Student: The target is large ribosomal subunit protein uL23 from Eubacteriales, possibly just one domain of it: MKAAQDIILKPIITEKSMDFLPLGKYTFKVAKDANKLEIAKAVEELFDVQVEKVHTMNCRGRVKRVGRYVGKTADWKKAIVTVSKDPKPGKDGKKRKSTIEFFDGMY

The starting design is a nanobody: EVQLVESGGGVVQPGGSLRLSCAASGFTVSDEWMYWYRQAAGIERELIASIYSDGDTSYVDSVKGRFTISRDNSENTMYLQMNSLRAEDTGLYYCTAFVRRRSGSKSRYKRYWGQGTLVTVSS

A model of the two together, with the target as the first chain:
Amino acid sequence: MKAAQDIILKPIITEKSMDFLPLGKYTFKVAKDANKLEIAKAVEELFDVQVEKVHTMNCRGRVKRVGRYVGKTADWKKAIVTVSKDPKPGKDGKKRKSTIEFFDGMY
Amino acid sequence: EVQLVESGGGVVQPGGSLRLSCAASGFTVSDEWMYWYRQAAGIERELIASIYSDGDTSYVDSVKGRFTISRDNSENTMYLQMNSLRAEDTGLYYCTAFVRRRSGSKSRYKRYWGQGTLVTVSS
């Protein structure tokens, strides 16, 4: 099983993904071979939240210029993760978070 | 121990430029997700720019085309180049990072903030 930081690669922040934030839905780029269960567990571990649902989709790479070279970025996987707004305590008995902090302050 | 120290703020005329620096210690700037936030008086902090471990960047609409986030791994420092500054860009600018921390066999992100550097845009 991959480590959680190797499953959750980065947040995806777009106008569309920001519309999901009030609904408790957070969008990530994830490892291409990760399944929904692995993604849910990774998000819960990394961000101390309770995940209710994971939706995944496969995305095509983009054409990119780097100096004099033109190439296509690899295909990738996107996940939309629904986080509980009323989480139960974690295994250590401590309160879990109802939001993912790095999205705070986004409109 | 993780520490972020912002510098480069100051007073500048509208249309001017500034470059902010965020010197990091306790982690490598290319390994983590890093951000610039700003806070005007009486307003909550707002995200303005992001840089990710894969080198991708993102910006809010109000700064797109004017601000550029970057980093220099040899100096372990993140930068914000601010061009075409406007009065509404006045505020306290913070750098922040999510840094992976080990807890036994697991990892968890923790968020760290700098203390901020003041940018004033006035004629």

How does it sit on the target?

Tutor: The predictions give it no reliable placement, so its contacts are unknown. All the structures and effects on binding here come from computation, not from experiments. Residues are numbered sequentially along each chain, without an antibody numbering scheme.

Student: What happens if the binder's Trp33 changes to Val and Phe98 to Ile?

Tutor: Predicted affinity falls. Aromatic rings in the CDR1 and CDR3 loops give way to smaller, branched side chains. That may remove useful packing surface, but neither design has a dependable pose to confirm it.

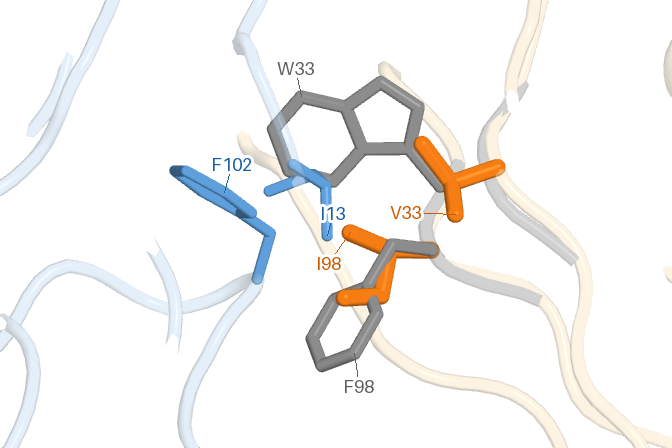
Trp33 to Val and Phe98 to Ile near target Ile13 and Phe102, with the old binder laid onto the new pose, old side chains gray, new ones orange and target residues blue. The close-ups each come from a single predicted structure, whose polar contacts are dashed; some don't hold up in repeat predictions, and the text doesn't count them.

Student: What about Phe98 to Tyr alone?

Tutor: Predicted binding is weaker than for the starting design. The ring gains a hydroxyl, which can be costly to bury without a partner, though the placement is too uncertain to tell whether that happens.

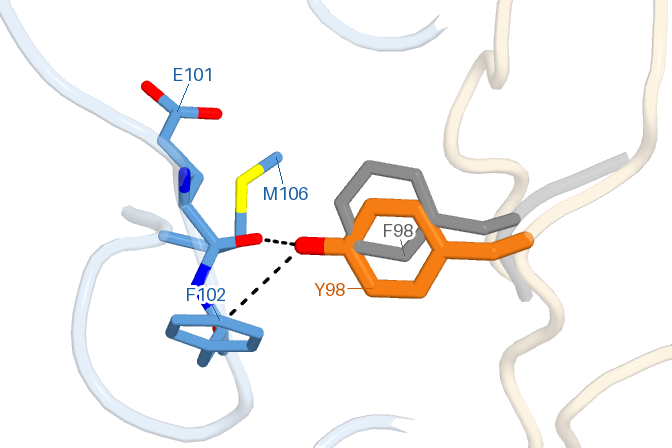
Phe98 to Tyr, with target Glu101, Phe102 and Met106.

Student: And Ser50 to Ile with Tyr52 to Val, in CDR2?

Tutor: The pair is predicted to diminish binding, so the starting design stays. One position gains nonpolar bulk while the other loses a ring, and no trustworthy contacts explain the result.

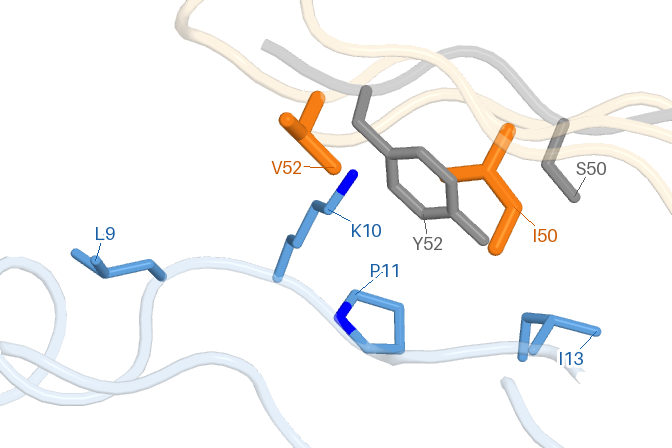
Ser50 to Ile and Tyr52 to Val, with target Leu9, Lys10, Pro11 and Ile13.

Student: How does Ser58 to Tyr fare?

Tutor: Predicted affinity rises, making this the best design so far. The binder now has a defined pose, with Tyr58 in CDR2 resting against the target's Ile13. The ring probably covers a nonpolar patch that serine is too small to reach.

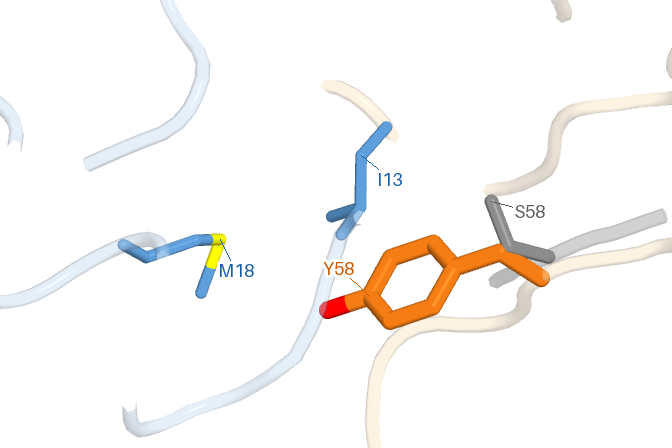
Ser58 to Tyr, with target Ile13 and Met18.

Student: Keeping that, what do Tyr35 to Ile and Arg100 to Leu do?

Tutor: Predicted binding is much stronger, and both are carried forward. Position 35 in CDR1 still touches target Phe102, and position 100 in CDR3 still touches target Gln5. Elsewhere, the binder's Arg111 gains a salt bridge with target Asp104. Leucine may offer packing without the cost of partly burying a charge, but this design cannot separate the two changes.

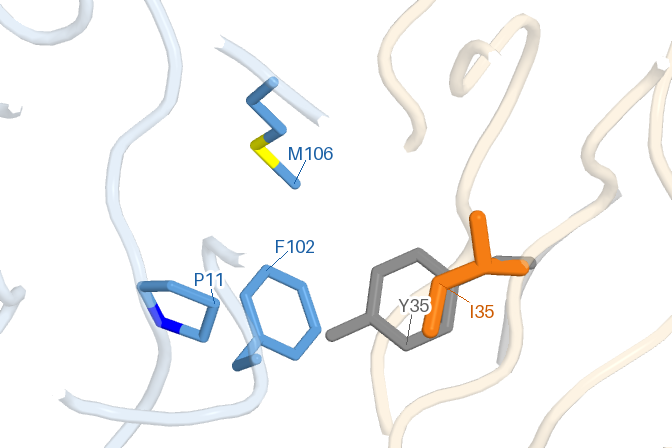
Tyr35 to Ile, with target Pro11, Phe102 and Met106.

Student: What if Tyr109, in CDR3, changes to Asp?

Tutor: Predicted affinity falls sharply. Tyr109 lies against target Leu46 and Phe47, and its backbone hydrogen-bonds to that leucine's backbone. Aspartate instead forms a salt bridge with target Lys97, the pose shifts, and the binder's Lys106 and Ser107 lose their hold on target Glu45. A small charged group seems a poor substitute for a ring on this hydrophobic patch.

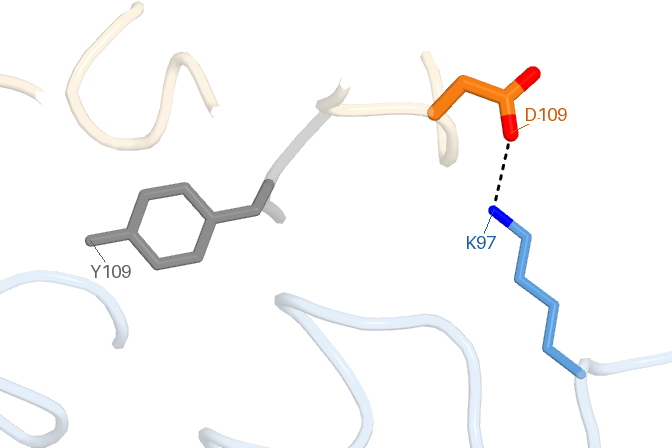
Tyr109 to Asp, with target Lys97 and the old binder laid onto the new pose.

Student: How about Trp33 to Tyr together with Phe98 to Met?

Tutor: They are predicted to boost binding, and both are kept. Trp33 touches target Lys10, Pro11, Phe47 and Phe102, whereas Tyr33 concentrates on Phe102, packing against it and hydrogen-bonding to its backbone. Met98 retains the contacts with target Glu101 and Phe102.

The binder's Tyr52 also gains a hydrogen bond to the backbone of target Leu9, and its Leu47 and Tyr58 reach target Gly105 and Met18, respectively. Some contacts go, including the one between Ile35 and target Phe102. The slimmer side chains may let their neighbours settle better, though neither change can take sole credit.

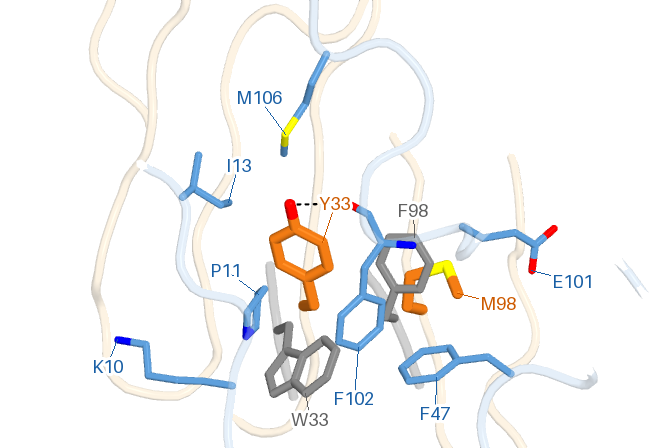
Trp33 to Tyr and Phe98 to Met, with target Lys10, Pro11, Ile13, Phe47, Glu101, Phe102 and Met106.

Student: What does changing Ile35 back to Tyr do?

Tutor: Predicted affinity rises, so this becomes the best design so far. Ile35 has no consistent contact, while tyrosine reaches target Phe102 and takes over the hydrogen bond to its backbone from Tyr33, which now also touches target Pro11. Tyrosine's length and hydroxyl appear to suit this spot. That hints that Leu100 drives the earlier paired gain, although the surrounding residues now differ.

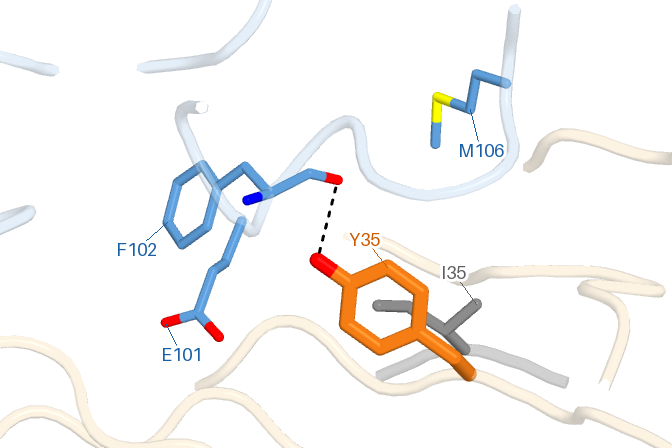
Ile35 to Tyr, with target Glu101, Phe102 and Met106.

Student: And Tyr109 to Leu?

Tutor: Predicted binding is far weaker. The tyrosine here lies against target Leu46, Phe47 and Phe102, and with leucine the binder cannot be placed reliably. Hydrophobicity alone seems insufficient, so the ring's shape and reach probably matter.

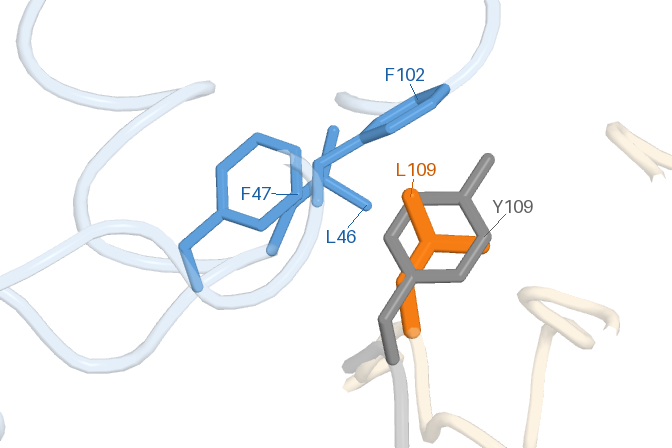
Tyr109 to Leu, with target Leu46, Phe47 and Phe102.

Student: What comes of Ser107 to Ile in the same loop?

Tutor: It is predicted to diminish binding greatly. Either residue hydrogen-bonds through its backbone to target Glu45, so the local contacts do not explain the drop. Farther away, the binder's Asp54 and Tyr58 lose packing against target Lys10 and Met106, respectively. Branched isoleucine might alter the loop's shape.

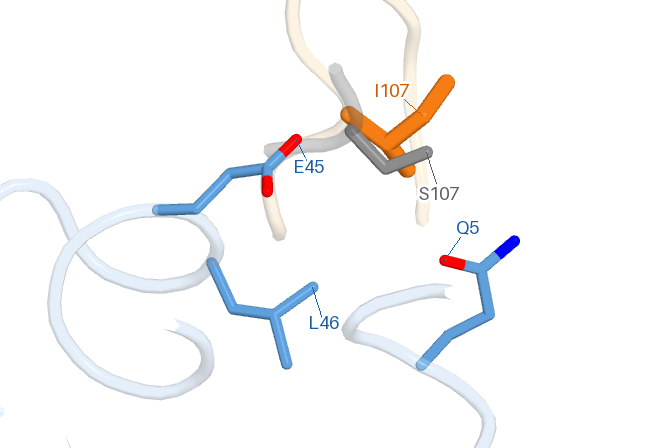
Ser107 to Ile, with target Gln5, Glu45 and Leu46.

Student: What about Tyr35 to Ser?

Tutor: Predicted affinity falls steeply. Serine loses both the packing and the hydrogen bond with target Phe102, and the binder's Tyr52 moves its hydrogen bond from the backbone of target Leu9 to that of Pro11. Serine is probably too short to do tyrosine's job.

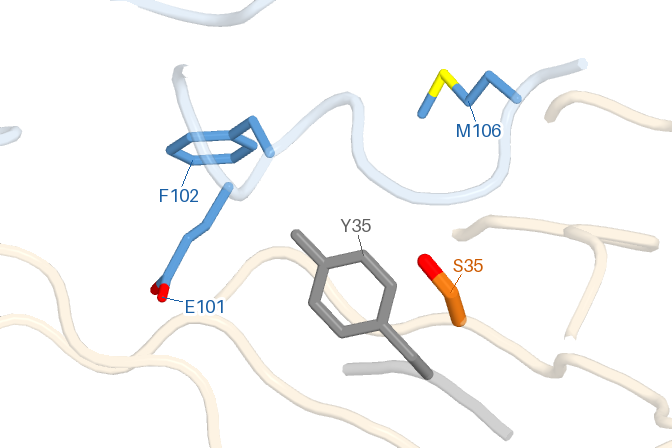
Tyr35 to Ser, with target Glu101, Phe102 and Met106.

Student: How does Asp54 to Glu, in CDR2, turn out?

Tutor: Predicted binding is much weaker. Aspartate packs against target Lys10 and forms a salt bridge with it, while glutamate only grazes it. The hydrogen bond from Tyr52 to target Leu9 also disappears. Since the charge is unchanged, the extra length is the likely problem.

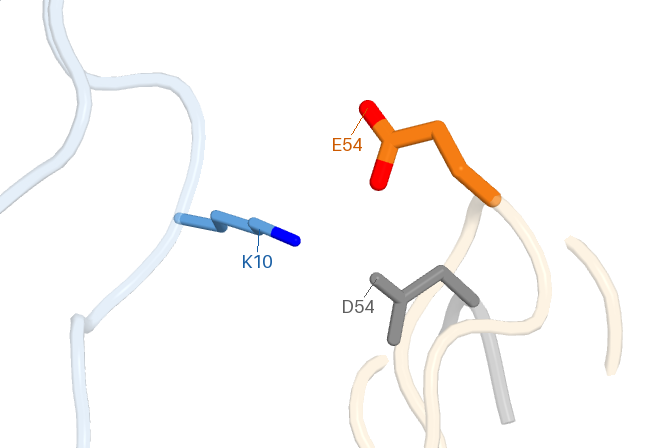
Asp54 to Glu, with target Lys10.

Student: Suppose Asp56 changes to Gln and Met98 to Ala?

Tutor: There is a large fall in predicted affinity, and the pose becomes uncertain. Neutral glutamine cannot reproduce the salt bridge from Asp56 in CDR2 to target Lys10, and alanine lacks most of the side chain that meets target Glu101 and Phe102. Either loss, or both, could be responsible.

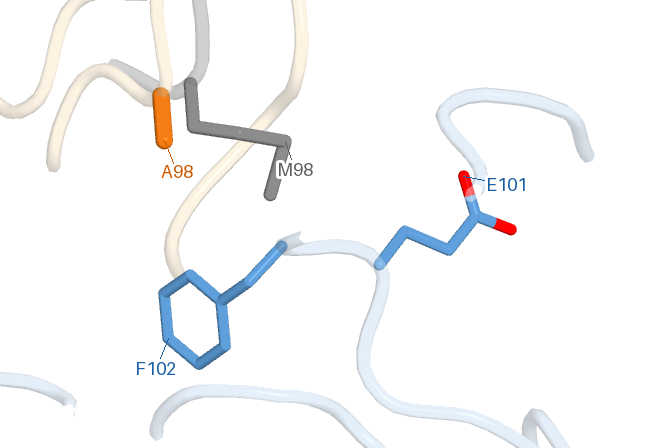
Met98 to Ala, with target Glu101 and Phe102.

Student: And Tyr33 to Trp with Met98 to Leu?

Tutor: Together they are predicted to diminish binding substantially. Tryptophan regains target Lys10 and Phe47, but the binder's Tyr35 loses both interactions with target Phe102. Leu98 touches that phenylalanine but misses target Glu101. The bigger ring may displace Tyr35, although the leucine could contribute too. Extra contacts at one position need not help the whole interface.

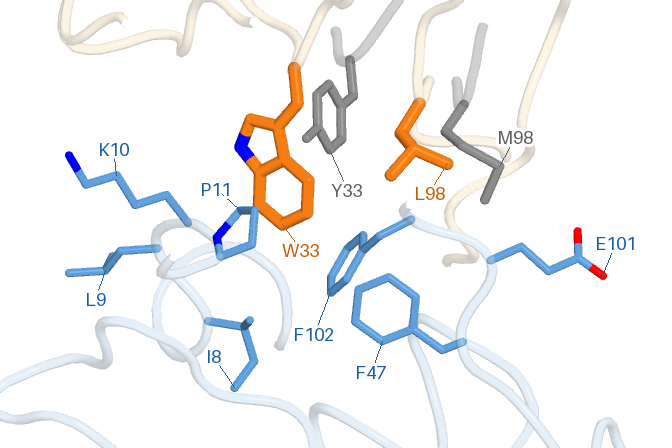
Tyr33 to Trp and Met98 to Leu, with target residues including Lys10, Pro11, Phe47, Glu101 and Phe102.

Student: What follows from Tyr52 to Val and Arg108 to Ile?

Tutor: Predicted binding is far weaker, with no clear placement. Tyr52 normally hydrogen-bonds to the backbone of target Leu9 and touches target Lys10, Pro11 and Phe102. Arg108, in CDR3, forms a salt bridge with target Asp48 and a hydrogen bond to the backbone of target Glu45. Short nonpolar side chains cannot supply such polar bonds, but each change's share is unknown.

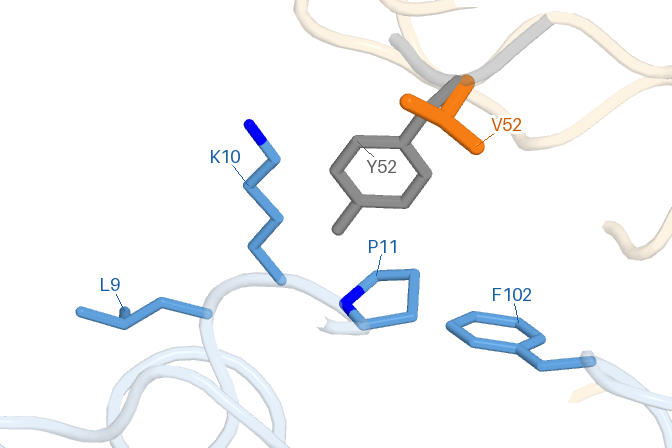
Tyr52 to Val, laid onto the earlier design's pose, with target Leu9, Lys10, Pro11 and Phe102.

Student: What about Asp54 to Glu with Tyr109 to Phe?

Tutor: Predicted affinity falls a long way. Phe109 keeps the tyrosine's contacts, and Glu54 forms a salt bridge with target Lys10 without packing against it. The binder's Tyr52 loses its contacts with target Leu9 and Lys10. Glu54 alone already causes a large predicted loss, so this says little about the hydroxyl at 109.

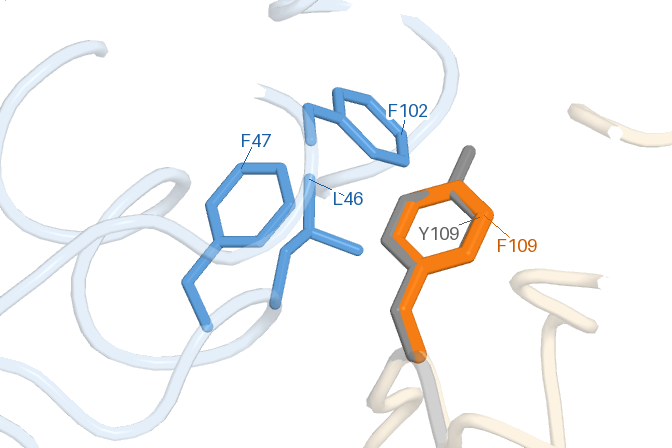
Tyr109 to Phe, with target Leu46, Phe47 and Phe102.

Student: Which design is best overall?

Tutor: The one combining Trp33 to Tyr, Ser58 to Tyr, Phe98 to Met and Arg100 to Leu, with Tyr35 restored. Its interface is confidently modelled, and its predicted binding is far stronger than the starting design's.

Its sequence is: EVQLVESGGGVVQPGGSLRLSCAASGFTVSDEYMYWYRQAAGIERELIASIYSDGDTYYVDSVKGRFTISRDNSENTMYLQMNSLRAEDTGLYYCTAMVLRRSGSKSRYKRYWGQGTLVTVSS

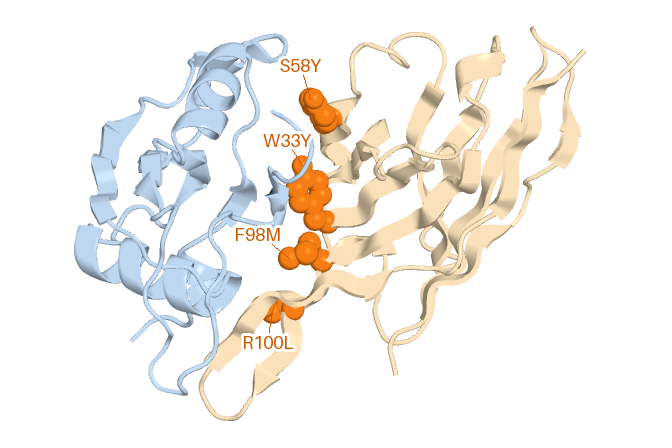
The whole final complex, with the target pale blue, the binder pale orange and side chains that differ from the start as orange spheres.

Student: So what does this target want from a binder?

Tutor: The predictions favor surrounding target Phe102 with tyrosines at binder positions 33, 35, 52 and 109 and a flexible methionine at 98. Tyr35 and Tyr52 also hydrogen-bond to the target's backbone, as does Tyr109, whose ring covers target Leu46 and Phe47. Around this core, they favor Tyr58 against target Ile13, Met18 and Met106, and probably leucine over arginine at 100, beside target Gln5.

The favored design also matches charges: short Asp54 and Asp56 meet target Lys10, and Arg108 meets target Asp48, though only position 54 is varied alone. The predictions argue against losing the ring at 35 or 109, lengthening the acid at 54, or replacing the small serine at 107 with isoleucine.